# A nanobody against a fungal ubiquitin-like domain

Target, a ubiquitin-like domain-containing protein from Tulasnella calospora MUT 4182: MSDFKLIVTDKLGRQVTVTANPSTTVDQLKELVADKTGLSGPEIILGKKNTYVIYSNGTATLSNYKIDERTPLFMRQ

Starting binder, a nanobody of 125 residues: QVQLVESGGGVVQPGRSLRLSCAASGSISSVRVMGWYRQAPGKQRELVASIYVSVGLPNYADSVKGRFTISRDNSKNTMYLQMNSLKPEDTAVYYCYARETIRLSFGEVEQYYYWGQGTQVTVSS

The site centers on a target helix carrying Asp27, Gln28, Glu31, Leu32, Ala34, Asp35 and Thr37, followed by a loop at Gly38 and Leu39. The nanobody approaches with its three binding loops, CDR1, CDR2 and CDR3. Residues are numbered sequentially along each chain, without an antibody numbering scheme.

All structures and binding effects here are computed, not measured. Each mutant is compared with the parent sequence, meaning the best design up to that point.

## The face of the target helix

Problem: In CDR2, binder Leu57 rests against target Gln28 and Leu32. Does changing leucine 57 to glutamine weaken predicted binding?

Solution: Yes, greatly. The mutant has no reliable modelled pose. A polar amide is probably a poor replacement for a hydrocarbon side chain beside target Leu32.

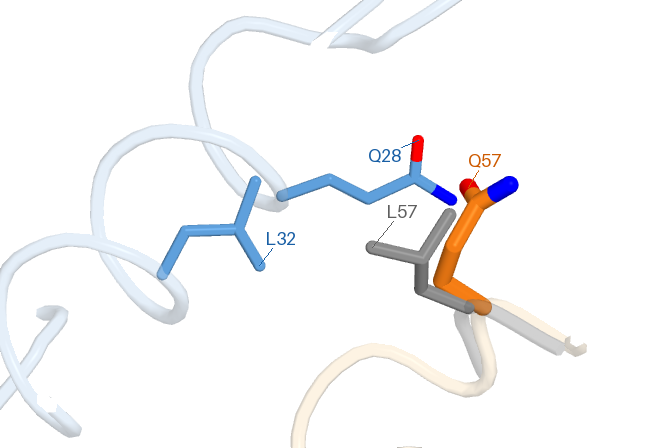
Leucine 57 to glutamine, laid onto the parent's pose near target Gln28 and Leu32, with the old side chain gray, the new one orange and target residues blue. In every panel, a dashed line is a polar contact in that particular model; the discussion ignores those that don't recur across predictions.

Problem: Binder Tyr52, in CDR2, lies against target Glu31, Leu32 and Asp35 and hydrogen-bonds to Asp35. Determine whether changing tyrosine 52 to phenylalanine retains, exceeds or falls short of the parent's predicted binding.

Solution: It falls short. The ring still meets Leu32 and Asp35, but the hydrogen bond and the Glu31 contact disappear. Phenylalanine lacks only the hydroxyl, so that group appears to matter.

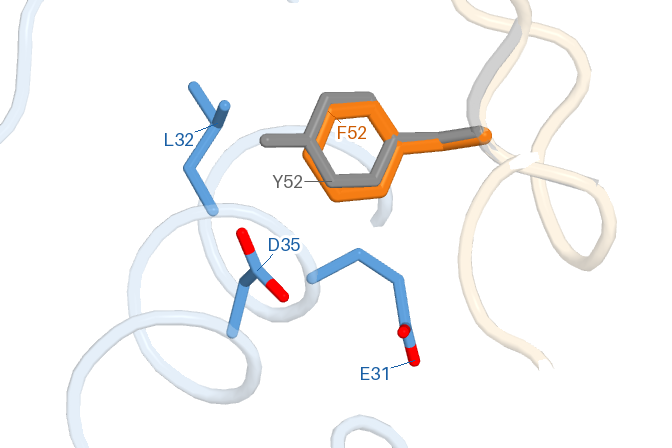
Tyrosine 52 to phenylalanine, with target Glu31, Leu32 and Asp35.

Problem: Binder Gln111, in CDR3, only grazes target Asp35. Should glutamine 111 to glutamate go into affinity maturation?

Solution: It is optional, since predicted binding is about the same, and the parent stays. Glu111 makes no lasting contact, so its negative charge probably sits too far out to disturb the acidic site.

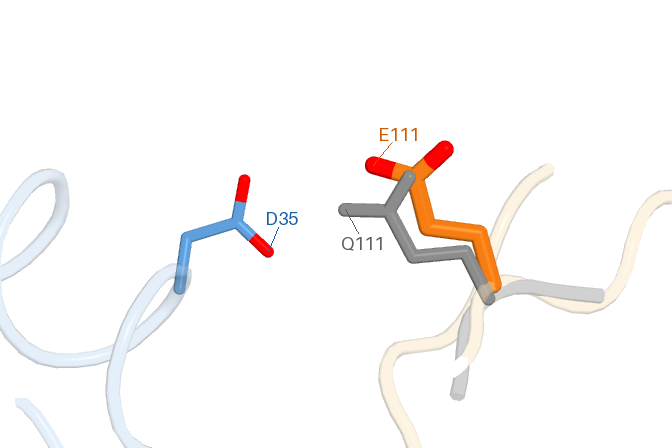
Glutamine 111 to glutamate, with target Asp35.

Problem: Binder Arg32, in CDR1, forms salt bridges with target Glu31 and Asp35, leans on Ala34 and Asp35, and hydrogen-bonds to the backbone of Ala34 and Leu39. Evaluate arginine 32 to asparagine: better, worse or equivalent?

Solution: A worse binder, by prediction. Asn32 only hydrogen-bonds to Asp35, while binder Thr101 gains packing against that residue. A short, neutral amide apparently cannot replace arginine's charge and reach.

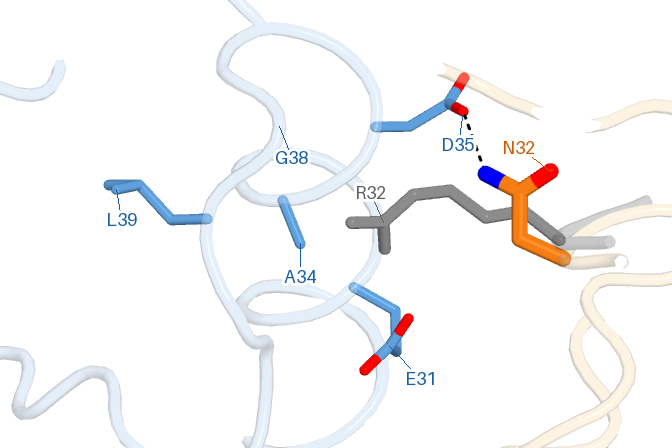
Arginine 32 to asparagine, with target Glu31, Ala34, Asp35, Gly38 and Leu39.

## Around Glu31, Leu32 and the Gly38 loop

Problem: Binder Ser54, in CDR2, hydrogen-bonds to target Glu31. Is the serine 54 to aspartate mutant expected to bind at least as well as the parent sequence?

Solution: No, it is predicted to fall far short, and no dependable pose emerges. The change puts a carboxylate beside that of Glu31, so repulsion is the likely cause.

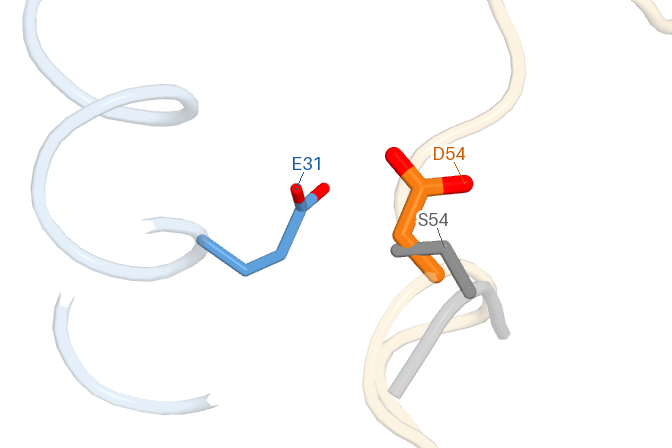
Serine 54 to aspartate, laid onto the parent's pose near target Glu31.

Problem: Binder Leu57 covers target Gln28 and Leu32. Might leucine 57 to serine make a weaker binder in the model?

Solution: Yes, a much weaker one is predicted, and its placement on the target is uncertain. Serine is small and polar, and presumably leaves uncovered the surface that leucine buries.

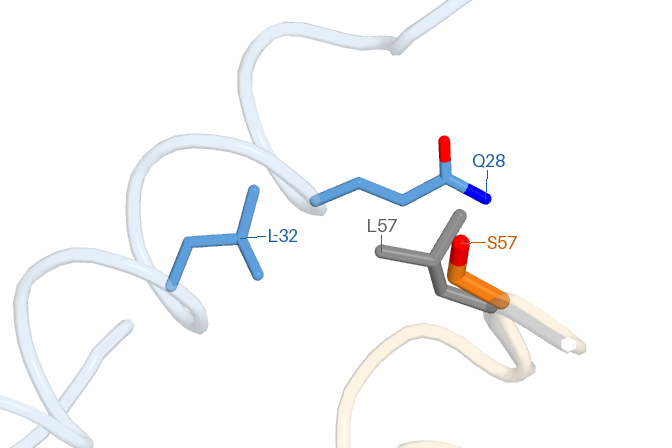
Leucine 57 to serine, laid onto the parent's pose near target Gln28 and Leu32.

Problem: Binder Arg103, in CDR3, sits against target Gly38. Does arginine 103 to alanine retain, exceed or fall short of the parent's computed binding?

Solution: It retains it, and the parent is kept. Ala103 still contacts Gly38, and the backbone of binder Val55 gains a hydrogen bond to target Gln28. The long, charged side chain seems dispensable in this parent.

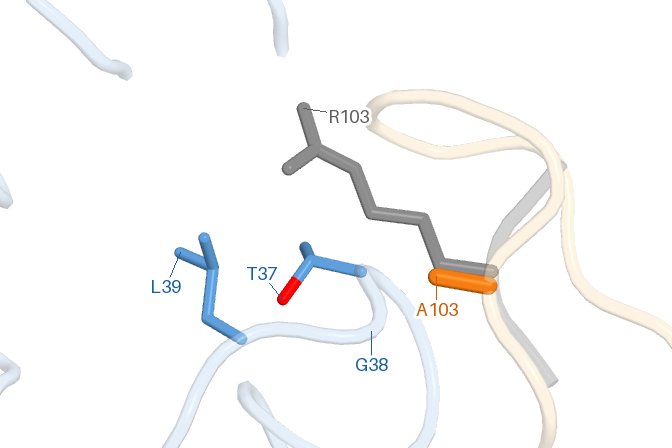
Arginine 103 to alanine, with target Thr37, Gly38 and Leu39.

Problem: Binder Arg32 links target Glu31 and Asp35 with the backbone of Ala34 and Leu39. Is arginine 32 to serine worth carrying forward?

Solution: No, it is predicted to undermine binding severely. The model finds no convincing pose. Serine lacks the charge and is even shorter than asparagine, which may explain the larger loss.

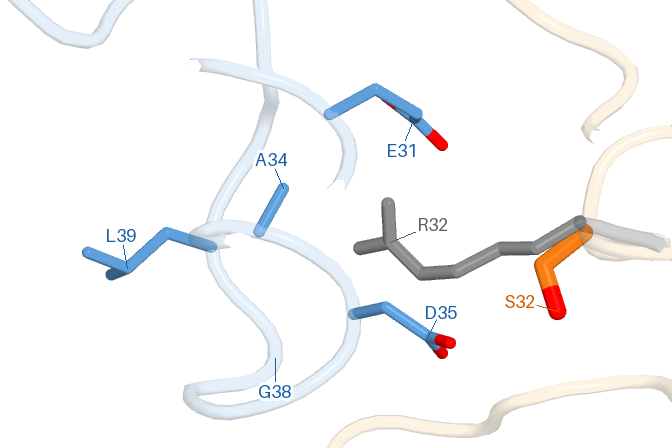
Arginine 32 to serine, laid onto the parent's pose near target Glu31, Ala34, Asp35, Gly38 and Leu39.

## CDR2 and the neighborhood of Asp35

Problem: Binder Leu57 nestles against target Gln28 and Leu32. Is leucine 57 to isoleucine better, worse or equivalent?

Solution: Far worse in the prediction, with no trustworthy pose. Isoleucine matches leucine in size and hydrophobicity but branches next to the backbone. Together with the glutamine and serine results, this suggests that the position needs leucine's shape as well as its nonpolar character.

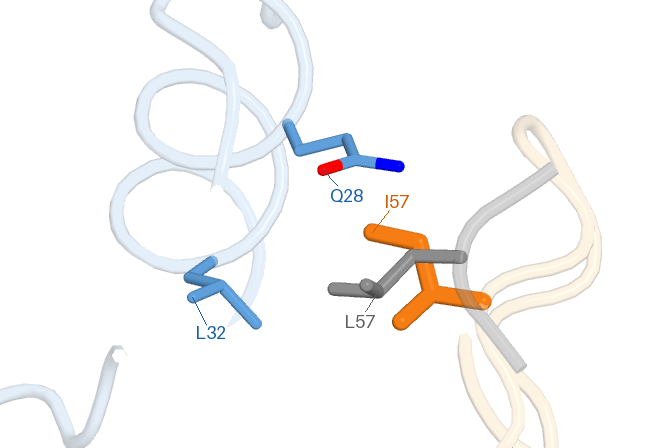
Leucine 57 to isoleucine, with target Gln28 and Leu32.

Problem: Binder Tyr52 spans target Glu31, Leu32 and Asp35. With the parent's predicted binding as the bar, does tyrosine 52 to valine clear it?

Solution: No, it misses by a wide margin, and its pose is unresolved. Valine gives up both ring and hydroxyl. Phenylalanine costs less, so the ring probably contributes in its own right.

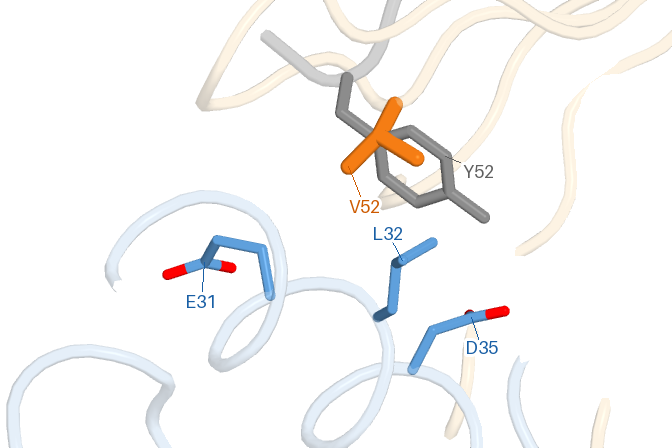
Tyrosine 52 to valine, with target Glu31, Leu32 and Asp35.

Problem: Binder Thr101, in CDR3, hydrogen-bonds to target Asp35. Would threonine 101 to isoleucine weaken the modelled binding?

Solution: Yes, it is predicted to be weaker. Ile101 presses against Asp35 without a hydrogen bond, and binder Val109 loses touch with target Thr37. Covering a carboxylate with hydrocarbon while removing a polar partner is likely a poor trade.

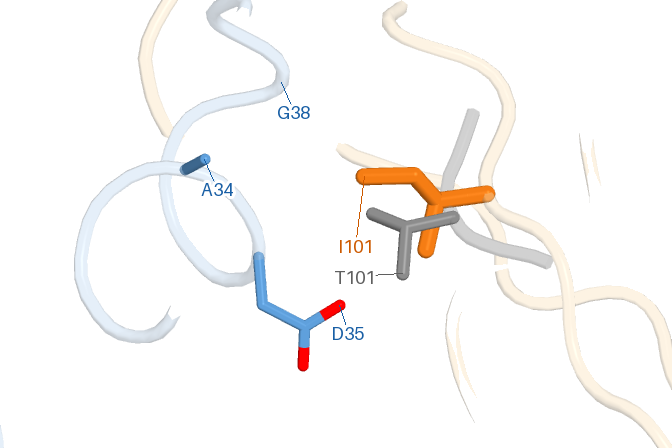
Threonine 101 to isoleucine, with target Ala34, Asp35 and Gly38.

Problem: Binder Gly56, in CDR2, just brushes target Gln28. Determine how glutamine-facing position 56 fares in predicted binding on changing glycine 56 to methionine.

Solution: It retains the parent's level and is not adopted. Met56 hardly reaches Gln28 either, though the backbone of binder Val55 gains a hydrogen bond to it. The added side chain probably stays clear of the interface.

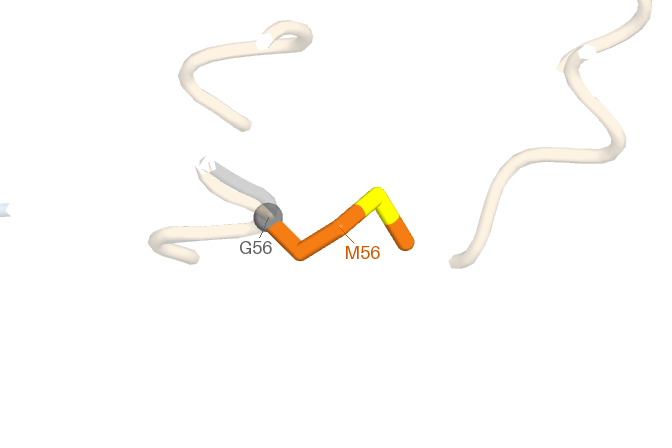
Glycine 56 to methionine, with no target residue near enough to draw.

Problem: Binder Ser54 offers its hydroxyl to target Glu31. Should serine 54 to arginine be carried forward?

Solution: Yes, it is predicted to boost binding, and this mutant becomes the parent sequence. Arg54 forms a salt bridge with Glu31 and lies along Glu31, Gly41 and Pro42. Given the result with aspartate, charge complementarity is a likely reason, helped by arginine's reach to new surface.

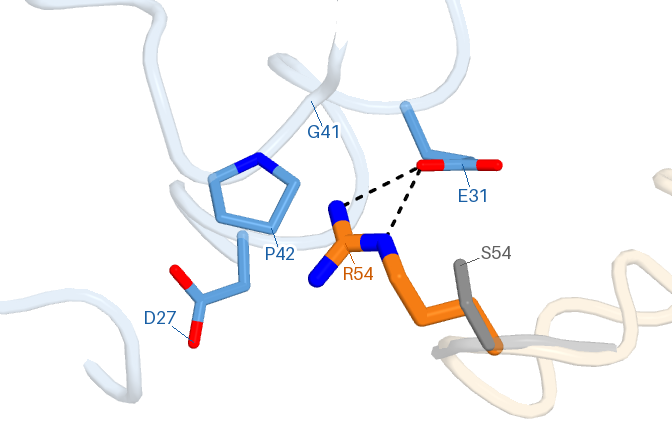
Serine 54 to arginine, with target Asp27, Glu31, Gly41 and Pro42.

Problem: In the new parent, binder Tyr52 still covers target Glu31, Leu32 and Asp35 and hydrogen-bonds to Asp35. Evaluate tyrosine 52 to alanine.

Solution: A far worse binder is predicted, with no credible pose. A methyl group presumably leaves a gap where the ring lay, and Arg54 does not make up for it.

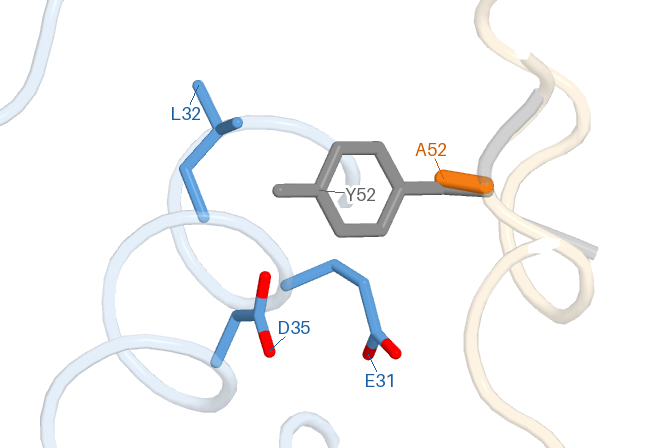
Tyrosine 52 to alanine, laid onto the parent's pose near target Glu31, Leu32 and Asp35.

Problem: Binder Gly56 makes only glancing contact with target Gln28. Is glycine 56 to threonine expected to match the parent at least?

Solution: No, its predicted binding falls short. Thr56 remains marginal to Gln28, and binder Arg54 loses its contact with target Gly41. Since methionine is tolerated in the earlier parent, bulk alone is an unlikely explanation. Threonine's branching near the backbone may distort the loop.

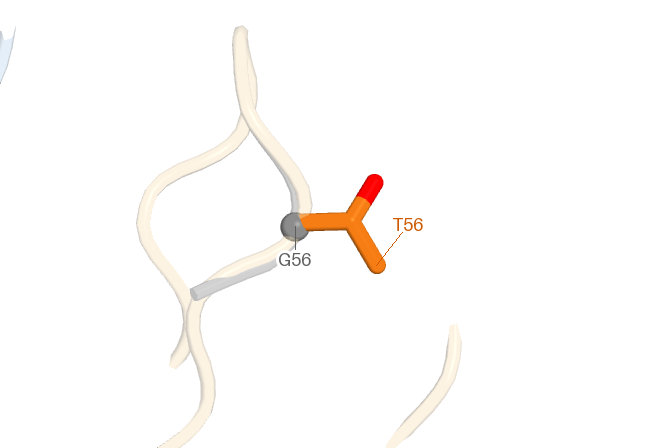
Glycine 56 to threonine, with no target residue near enough to draw.

## CDR1 and CDR3

Problem: Binder Arg32 pairs with target Glu31 and Asp35, rests on Ala34 and hydrogen-bonds to the Leu39 backbone. Does arginine 32 to glycine weaken predicted binding?

Solution: Yes, drastically. Gly32 holds no stable contact, binder Tyr52 loses target Glu31, and binder Arg54 loses target Gly41. Removing the side chain eliminates its salt bridges and seems to loosen CDR2's fit too.

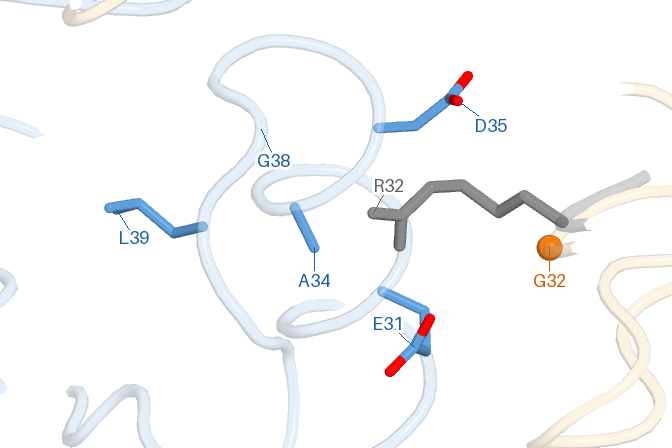
Arginine 32 to glycine, with target Glu31, Ala34, Asp35, Gly38 and Leu39.

Problem: Binder Arg99, in CDR3, forms a salt bridge with target Asp35. Does arginine 99 to isoleucine retain, exceed or fall short of the parent's predicted binding?

Solution: It falls far short, and the model cannot place it reliably. Isoleucine cannot pair with a carboxylate, so Asp35 likely needs this positive partner even with binder Arg32 nearby.

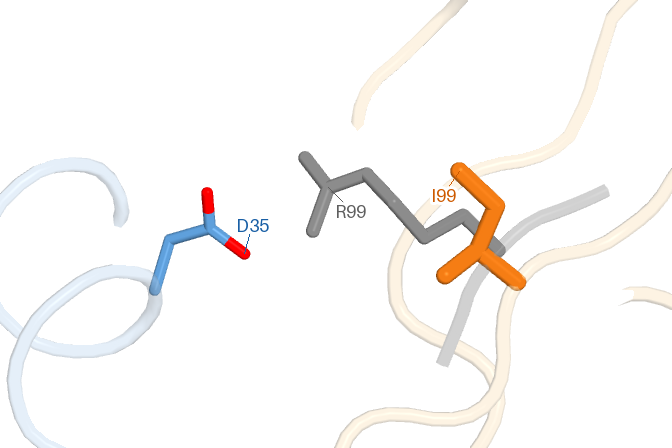
Arginine 99 to isoleucine, with target Asp35.

Problem: Binder Ile102, in CDR3, has no persistent contact with the target. Should isoleucine 102 to arginine go into affinity maturation?

Solution: Yes, predicted binding improves, and the change is kept. Arg102 makes no persistent contact either. Binder Arg103 gains a hydrogen bond to the backbone of target Thr37 and packing against Leu39, while binder Phe106 loses target Arg14. The benefit may come from a shift in the loop or from extra positive charge near an acidic site, but the contacts do not settle this.

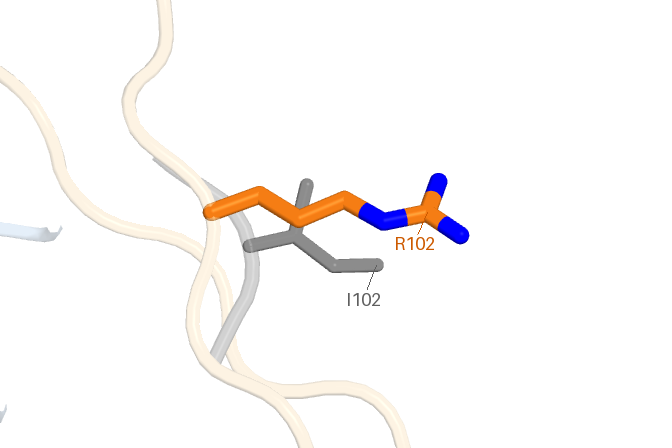
Isoleucine 102 to arginine, with no target residue near enough to draw.

## What the target wants from a binder

The best design combines serine 54 to arginine with isoleucine 102 to arginine. It is predicted to bind far better than the starting nanobody, and its interface is modelled with confidence.

Final sequence: QVQLVESGGGVVQPGRSLRLSCAASGSISSVRVMGWYRQAPGKQRELVASIYVRVGLPNYADSVKGRFTISRDNSKNTMYLQMNSLKPEDTAVYYCYARETRRLSFGEVEQYYYWGQGTQVTVSS

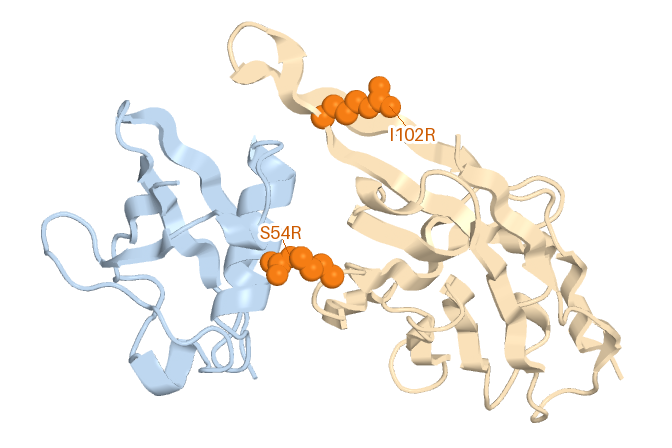
The final complex, with the target pale blue, the binder pale orange and the side chains that differ from the start as orange spheres.

The predictions favor positive charge and hydrogen-bond donors around target Glu31 and Asp35. Binder Arg32 bridges both acids, Arg99 pairs with Asp35, and the hydroxyls of Tyr52 and Thr101 bond to Asp35. Binder Arg54 pairs with Glu31, reaches Gly41 and Pro42, and in the final model also hydrogen-bonds to the Asp27 backbone.

Beside target Leu32, they favor closely fitted packing, with an aromatic ring at binder position 52 and leucine at 57. Binder Val55 on the helix and Val109 at target Thr37 add contacts, though neither is tested. At the edges, binder positions 56, 103 and 111 each tolerate a change in the starting design, and arginine at 102 appears to help indirectly.

The predictions argue against an acid at binder position 54, shorter neutral residues at 32, and isoleucine in place of the Asp35 partners at 99 and 101. They also disfavor threonine at 56 and even the conservative-looking swaps to phenylalanine at 52 and isoleucine at 57.